# Side-chain mutations in a minibinder against a Streptomyces deaminase

The target was a deaminase from Streptomyces, possibly a single domain of the enzyme, with the sequence: MALIDLAVRQALRSRCRYQVGAVLVAGNRVLAWSPNLRRNNPMIDFRHATFHAEEAVLRRANNPSGAVIYVARVNRAGVPLMARPCPRCQEALTAAGVVRAHYTTGPTTTDSMAMRTAAVGVAAA

The starting design was a 91-residue minibinder with the sequence: SPLAEGIALFERLGTSREIRELLLAIARDMTRKSGRKNPALRAFLEVAEARSAAANAREPAPFPKETISISEVAPFWSLLRRMDEEWRRRQ

Co-folded model of the target and the binder:
Amino acid sequence: MALIDLAVRQALRSRCRYQVGAVLVAGNRVLAWSPNLRRNNPMIDFRHATFHAEEAVLRRANNPSGAVIYVARVNRAGVPLMARPCPRCQEALTAAGVVRAHYTTGPTTTDSMAMRTAAVGVAAA
Amino acid sequence: SPLAEGIALFERLGTSREIRELLLAIARDMTRKSGRKNPALRAFLEVAEARSAAANAREPAPFPKETISISEVAPFWSLLRRMDEEWRRRQ
């Protein structure tokens, strides 16, 4: 069983125009899983069109530090598409202590990236 | 049988709404990919959906934050694949 396939299955659950799913893993445990979510709740910041799947899993996980995230996007036919986390999500993943992201790049292709470590210096990050 | 084993495993693993939905997502995708006509997968999904709905009706909100091991998910996936493979052999 490939963990990226779990992210694809989350993407298939999405009600959004851009169907994205994410799965957060630490060691042998799946910590959190979610599709991206529609902004139908006015008690949440409604200025964004969707909650990104990365954001949703980070909100659901108790301790994401040291974890690896798997991100997938699909079209309506369920075919994987490019799902590289956007810069805002990369910042959130880094801040949460996620160390690597794996993502779909096409129908049969995936890639990964290491999350940046916080800048080390005399100024607070 | 794989069907009975699959239902038992679904009940054992599906201790929360979130875990049950993860397992259902796997089953729905397997059923879609297997072709809509696999009777064992359809029967599994029908039972699992009904049991999940019943369990959800009894659960207090909000959702509990539970995790599941990859070692627990993998056997569930394998049972569903056995149902698919047995059906394909009979075609």

The site on the target comprised the N-terminal helix, bearing Leu6, Arg9, Leu12 and Arg13, and the stretch from Asn28 to Trp33, most of it a strand. Met1, Arg60 and Asn62 lay nearby. The surface thus combined hydrophobic side chains, accessible backbone and considerable positive charge. In the starting model, helix 2 of the binder lay against the target's helix and Trp33, a binder loop ran along the strand, and helix 4 met the target's Asn28 and N-terminus.

All structures and binding effects described here were computed, and would need to be confirmed by experiment. Each candidate was compared with its parent, the best design available at that point.

## Methionine in place of Glu66

Against the parent, methionine in place of Glu66 was predicted to make the design a poorer binder. The glutamate sat in the binder's loop and only grazed Leu31 and Trp33 of the target. Although methionine might seem suited to such hydrophobic neighbours, the candidate could not be placed reliably on the target, so the contacts offered no explanation. The starting design remained the parent.

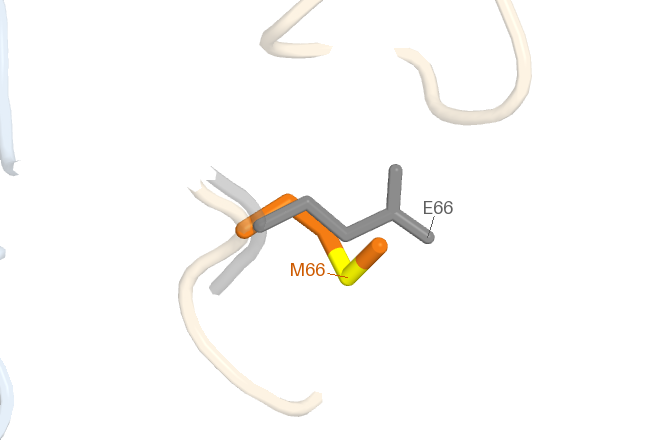
Methionine (orange) in place of Glu66 (gray), with no target residue, blue in other close-ups, near enough to be drawn. Here and below, any dashes link polar atoms that lie close in one sampled model; the text follows the consensus of the predictions, so the two can differ.

## Phenylalanine in place of Arg32

With phenylalanine in place of Arg32, the modelled interaction lost strength against the parent. The arginine, on binder helix 2, made glancing contact with the target's Leu12 and Ala77, and no dependable arrangement emerged for the candidate. A rigid aromatic ring may have suited this margin of the site less well than a flexible polar side chain. The mutation was dropped.

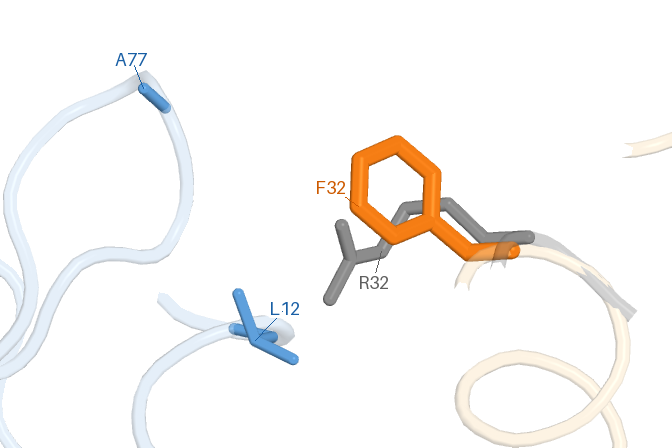
Phenylalanine in place of Arg32, overlaid on the parent's pose beside target Leu12 and Ala77.

## Threonine in place of Ser71

With threonine in place of Ser71, the binder was predicted to hold the target more firmly. The serine, on helix 4, had hydrogen-bonded to the target's Asn28, whereas the threonine only brushed it in this model. Direct contacts therefore did not account for the gain, although threonine retains a hydroxyl and its added methyl group may have restricted local motion. This candidate became the parent.

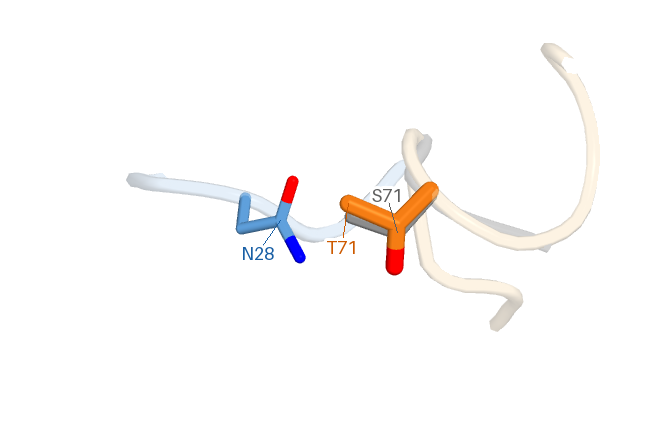
Threonine in place of Ser71, next to target Asn28.

## Lysine in place of Arg32

In the candidate with lysine in place of Arg32, computed recognition of the target was far poorer. The parent's arginine lightly touched target Leu12 and Gly78, while the candidate's position was uncertain. Since lysine preserves the positive charge, the longer reach or hydrogen-bonding capacity of arginine probably mattered more than charge alone. Arg32 was retained.

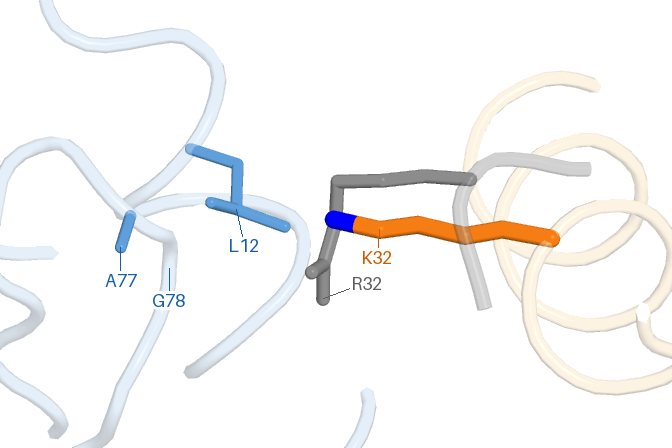
Lysine in place of Arg32, with target Leu12, Ala77 and Gly78.

## Leucine in place of Ile19

Introduced into the parent, leucine in place of Ile19 severely impaired predicted binding. The isoleucine, on helix 2, rested against the target's Trp33, and the candidate yielded no trustworthy complex. The two residues are isomers of similar hydrophobicity, which suggested that the fit beside the indole ring depended on where the side chain branched. The parent was kept.

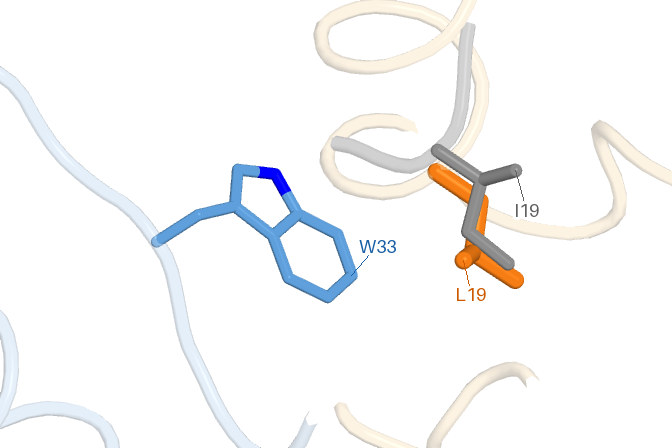
Leucine in place of Ile19, beside target Trp33.

## Threonine in place of Arg32

Threonine in place of Arg32 was predicted to leave a much poorer binder than the parent. The light contacts of arginine with target Leu12 and Gly78 gave way to an unresolved binding mode. Threonine is short and, being β-branched, is less favourable in a helix. With aromatic, cationic and small polar replacements all faring worse, the position appeared to prefer arginine itself, which stayed.

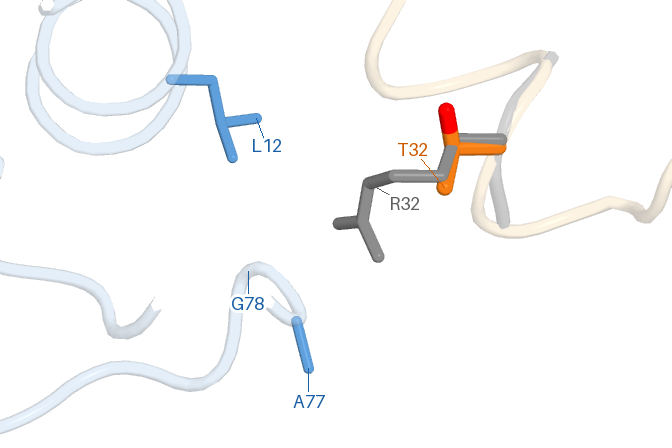
Threonine in place of Arg32, superimposed on the parent's pose near target Leu12, Ala77 and Gly78.

## Lysine in place of Glu18

The computed interaction weakened with lysine in place of Glu18. This helix 2 glutamate lay against the target's Trp33 and shared a backbone hydrogen bond with it; the lysine's contacts could not be established. Reversing the charge may have been unfavourable near an arginine-rich surface that included target Arg60. The mutation was not carried forward.

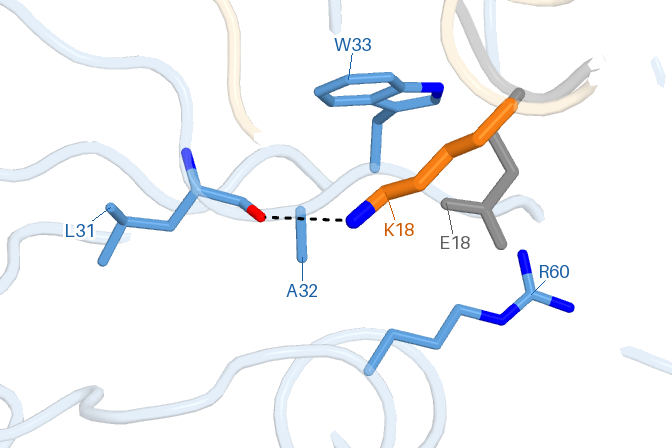
Lysine in place of Glu18, with target Leu31, Ala32, Trp33 and Arg60.

## Methionine in place of Leu22

With methionine in place of Leu22, the binder was expected to hold the target far less firmly. Leu22 lay one helical turn from Ile19 and likewise pressed against the target's Trp33. The candidate had no well-defined placement. Methionine is also hydrophobic, so the loss plausibly reflected its unbranched shape and greater flexibility. Leucine was kept.

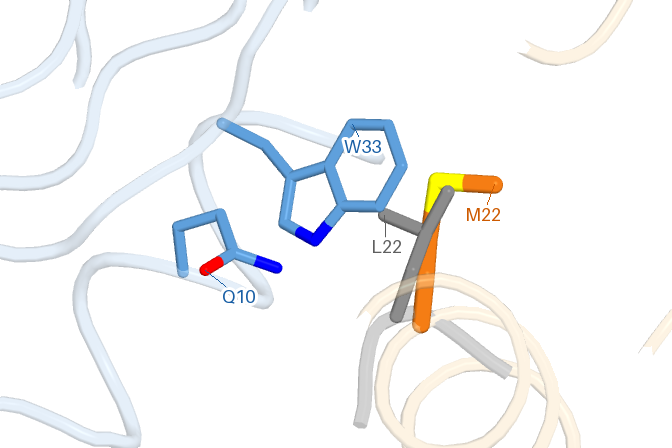
Methionine in place of Leu22, near target Gln10 and Trp33.

## Glycine in place of Ala50

Predicted recognition of the target was much poorer with glycine in place of Ala50. The alanine, on binder helix 3, had no persistent contact with the target, and the candidate could not be positioned with confidence. The effect was presumably indirect: glycine increases backbone freedom and may have destabilized a helix supporting the binding face. The candidate was set aside.

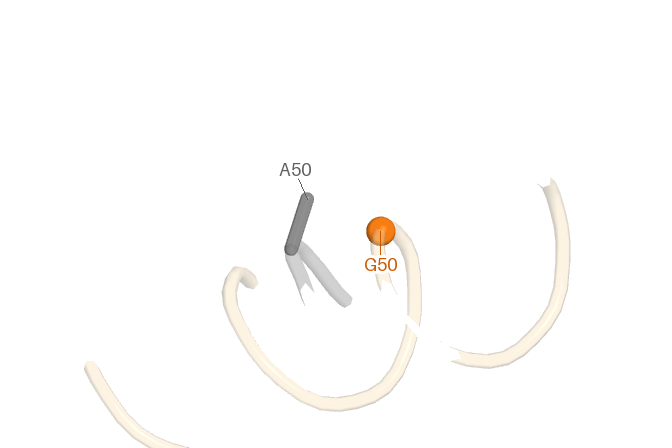
Glycine in place of Ala50, with no target residue close enough to appear.

## Valine in place of Thr67

Valine in place of Thr67 greatly impaired modelled binding. In the parent, this loop residue hydrogen-bonded to the target's Arg29 through both backbone and side chain, and leaned on target Leu31. No reliable complex was obtained for the candidate. Valine has nearly the shape of threonine but carries a methyl instead of the hydroxyl, which pointed to the polar group as the important feature. Thr67 remained.

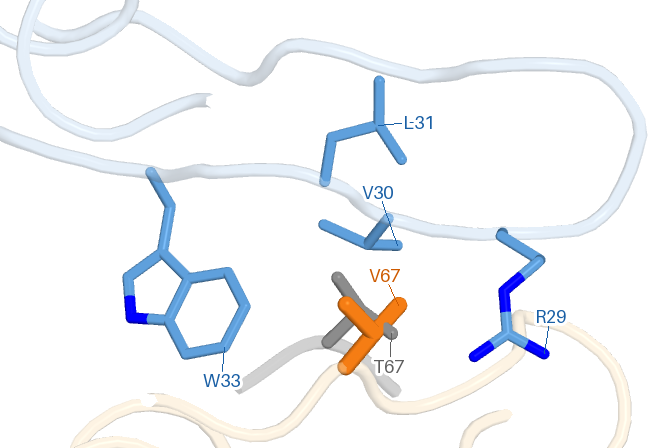
Valine in place of Thr67, alongside target Arg29, Val30, Leu31 and Trp33.

## Isoleucine in place of Leu22

Against the parent, isoleucine in place of Leu22 was predicted to give a far poorer binder. Leucine's contact with target Trp33 had no identifiable counterpart, because the candidate's orientation was uncertain. Isoleucine conserves volume but moves the branch toward the backbone. As with methionine, hydrophobicity seemed insufficient without the shape of leucine, and the parent stood.

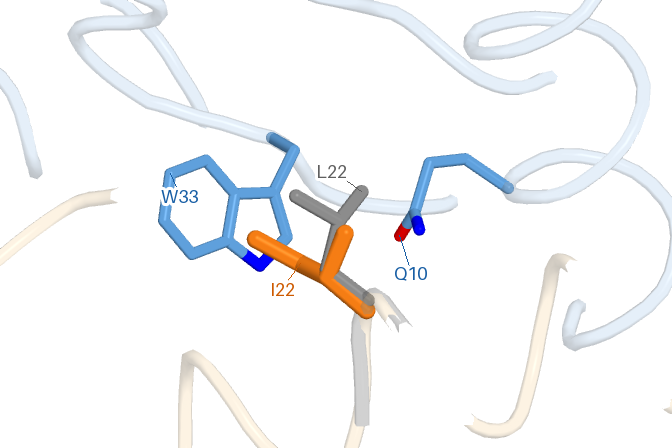
Isoleucine in place of Leu22, laid over the parent's pose with target Gln10 and Trp33.

## Alanine in place of Glu66

With alanine in place of Glu66, the predicted interaction gained strength over the parent. Like the glutamate, alanine only skimmed target Leu31 and Trp33. The differences appeared on binder helix 2, where Glu18 gained a salt bridge to target Arg60 and Glu21 settled against target Arg13.

Methionine had also removed the charge at this position yet fared worse, so the small size of alanine may have been what allowed the binder to seat differently. The candidate, carrying Ala66 and Thr71, became the parent.

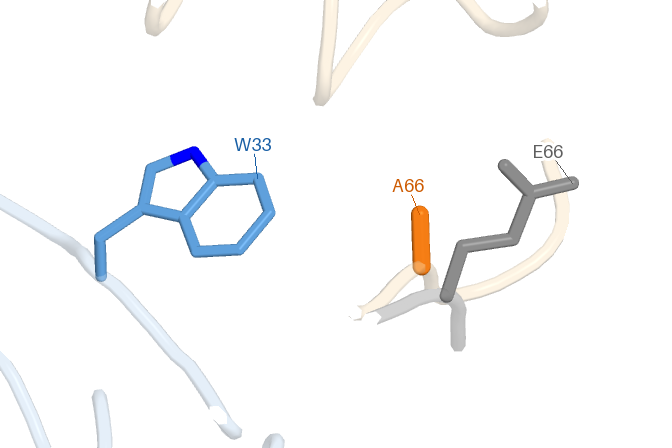
Alanine in place of Glu66, near target Trp33.

## Tyrosine in place of Glu21

With tyrosine in place of Glu21, the modelled binder held the target much less firmly. The glutamate had lain along the target's Arg13, formed a salt bridge with it and hydrogen-bonded to target Trp33. The candidate's binding mode was unresolved, but a neutral tyrosine could not have supplied the ion pair, and its ring may have crowded the site. Glu21 was retained.

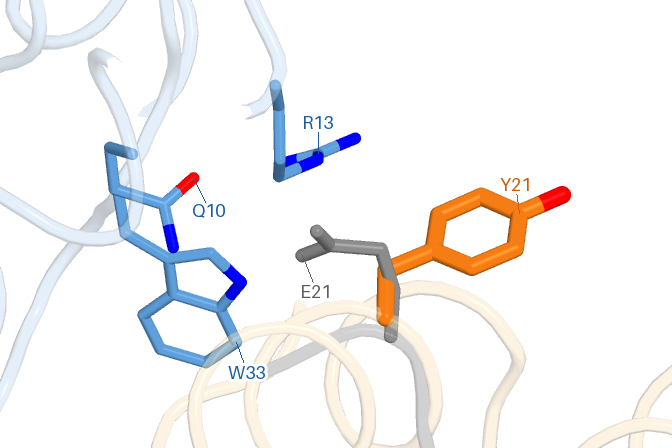
Tyrosine in place of Glu21, with target Gln10, Arg13 and Trp33.

## Aspartate in place of Trp77

In the candidate with aspartate in place of Trp77, predicted recognition of the target was far better. In the parent, this helix 4 tryptophan rested only on the target's Met1. Aspartate preserved that contact and added a salt bridge to target Arg9. Along helix 2, Ala25 closed against target Arg9 and Arg13, and Arg32 against target Leu12, while Glu21 lost its close packing with Arg13 but kept the salt bridge.

The likely basis was charge complementarity, since a small acid could pair with an arginine that the bulky indole could not neutralize. Asp77 joined Ala66 and Thr71 in the new parent.

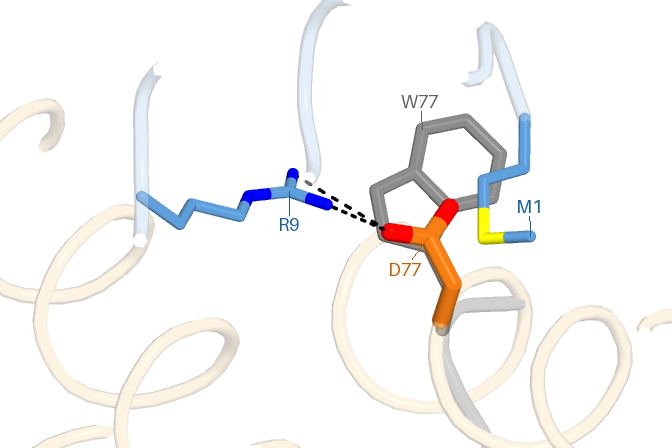
Aspartate in place of Trp77, with target Met1 and Arg9.

## Asparagine in place of Lys65

Asparagine in place of Lys65 did not appreciably alter computed binding. The loop lysine had lain against the target's Arg60, whereas asparagine contacted target Asn62 and hydrogen-bonded to it. One peripheral interaction appeared to have been exchanged for another of similar value, and the parent was kept.

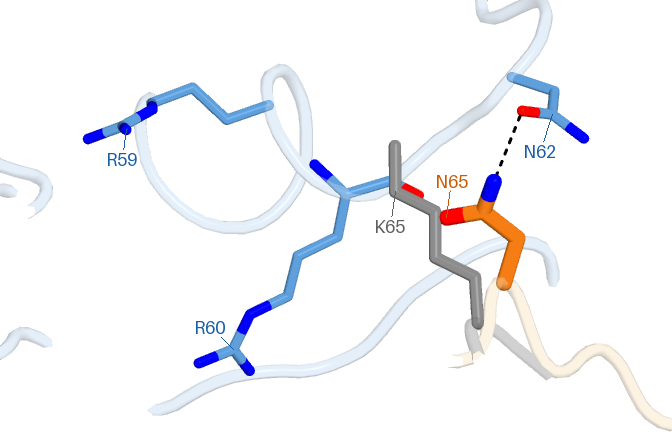
Asparagine in place of Lys65, beside target Arg59, Arg60 and Asn62.

## Isoleucine in place of Val73

Isoleucine in place of Val73 was predicted to leave the binder about as effective as the parent. The valine, on helix 4, contacted the target's Met1, and the larger isoleucine reached target Leu6 as well. However, binder Ile68 no longer packed against target Val30, which may have offset the addition. The mutation was not adopted.

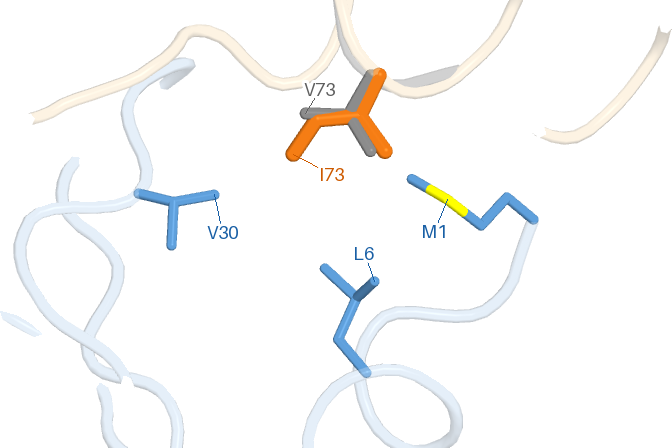
Isoleucine in place of Val73, with target Met1, Leu6 and Val30.

## Alanine in place of Leu22

The modelled interaction weakened greatly with alanine in place of Leu22. No credible placement was found for the candidate, but a methyl group would probably have left empty space where leucine had met target Trp33. Together with the methionine and isoleucine results, this suggested a need for both the bulk and the shape of leucine. The parent was unchanged.

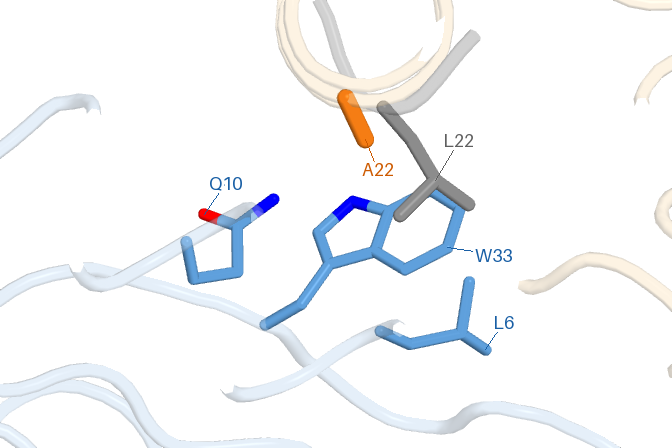
Alanine in place of Leu22, near target Leu6, Gln10 and Trp33.

## The resulting design and the preferences of the site

The best design overall carried alanine in place of Glu66, threonine in place of Ser71 and aspartate in place of Trp77. It was predicted to bind far better than the starting design, and its interface was modelled with confidence.

Its sequence was: SPLAEGIALFERLGTSREIRELLLAIARDMTRKSGRKNPALRAFLEVAEARSAAANAREPAPFPKATISITEVAPFDSLLRRMDEEWRRRQ

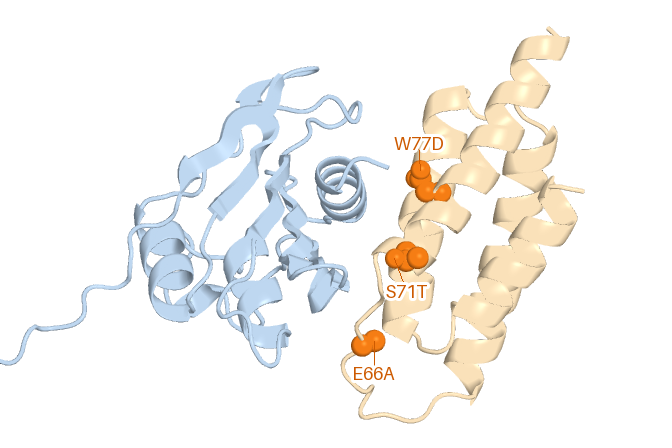
The whole final complex, with the target in pale blue, the binder in pale orange and the side chains differing from the start as orange spheres.

The predictions favoured a closely fitted hydrophobic contact with the target's Trp33, made by binder Ile19 and Leu22 and joined by Ile68. Around it, they favoured acidic side chains facing the target's arginines: binder Glu18 paired with Arg60, Glu21 with Arg13, and both Asp29 and Asp77 with Arg9. Arginine was preferred at binder position 32, where in the final model it lay against target Leu12 and hydrogen-bonded to the backbone of target Ala77.

Along the target's strand and adjoining loop, binder Ile68 and Ile70 paired through their backbones with Val30 and Asn28. Here the predictions favoured a small residue at binder position 66 and threonines at 67 and 71, which in the final model hydrogen-bonded to target Arg29 and Asn28, respectively. Binder positions 65 and 73 each tolerated the one alternative examined.

The changes to avoid, on this computed evidence, were reshaping or shortening Ile19 and Leu22 as tested here, reversing the charge of Glu18, putting a neutral aromatic ring at position 21, replacing Arg32, removing the hydroxyl of Thr67 and introducing glycine at position 50. Even conservative mutations carried large predicted costs where the site appeared to depend on a particular shape or polar group.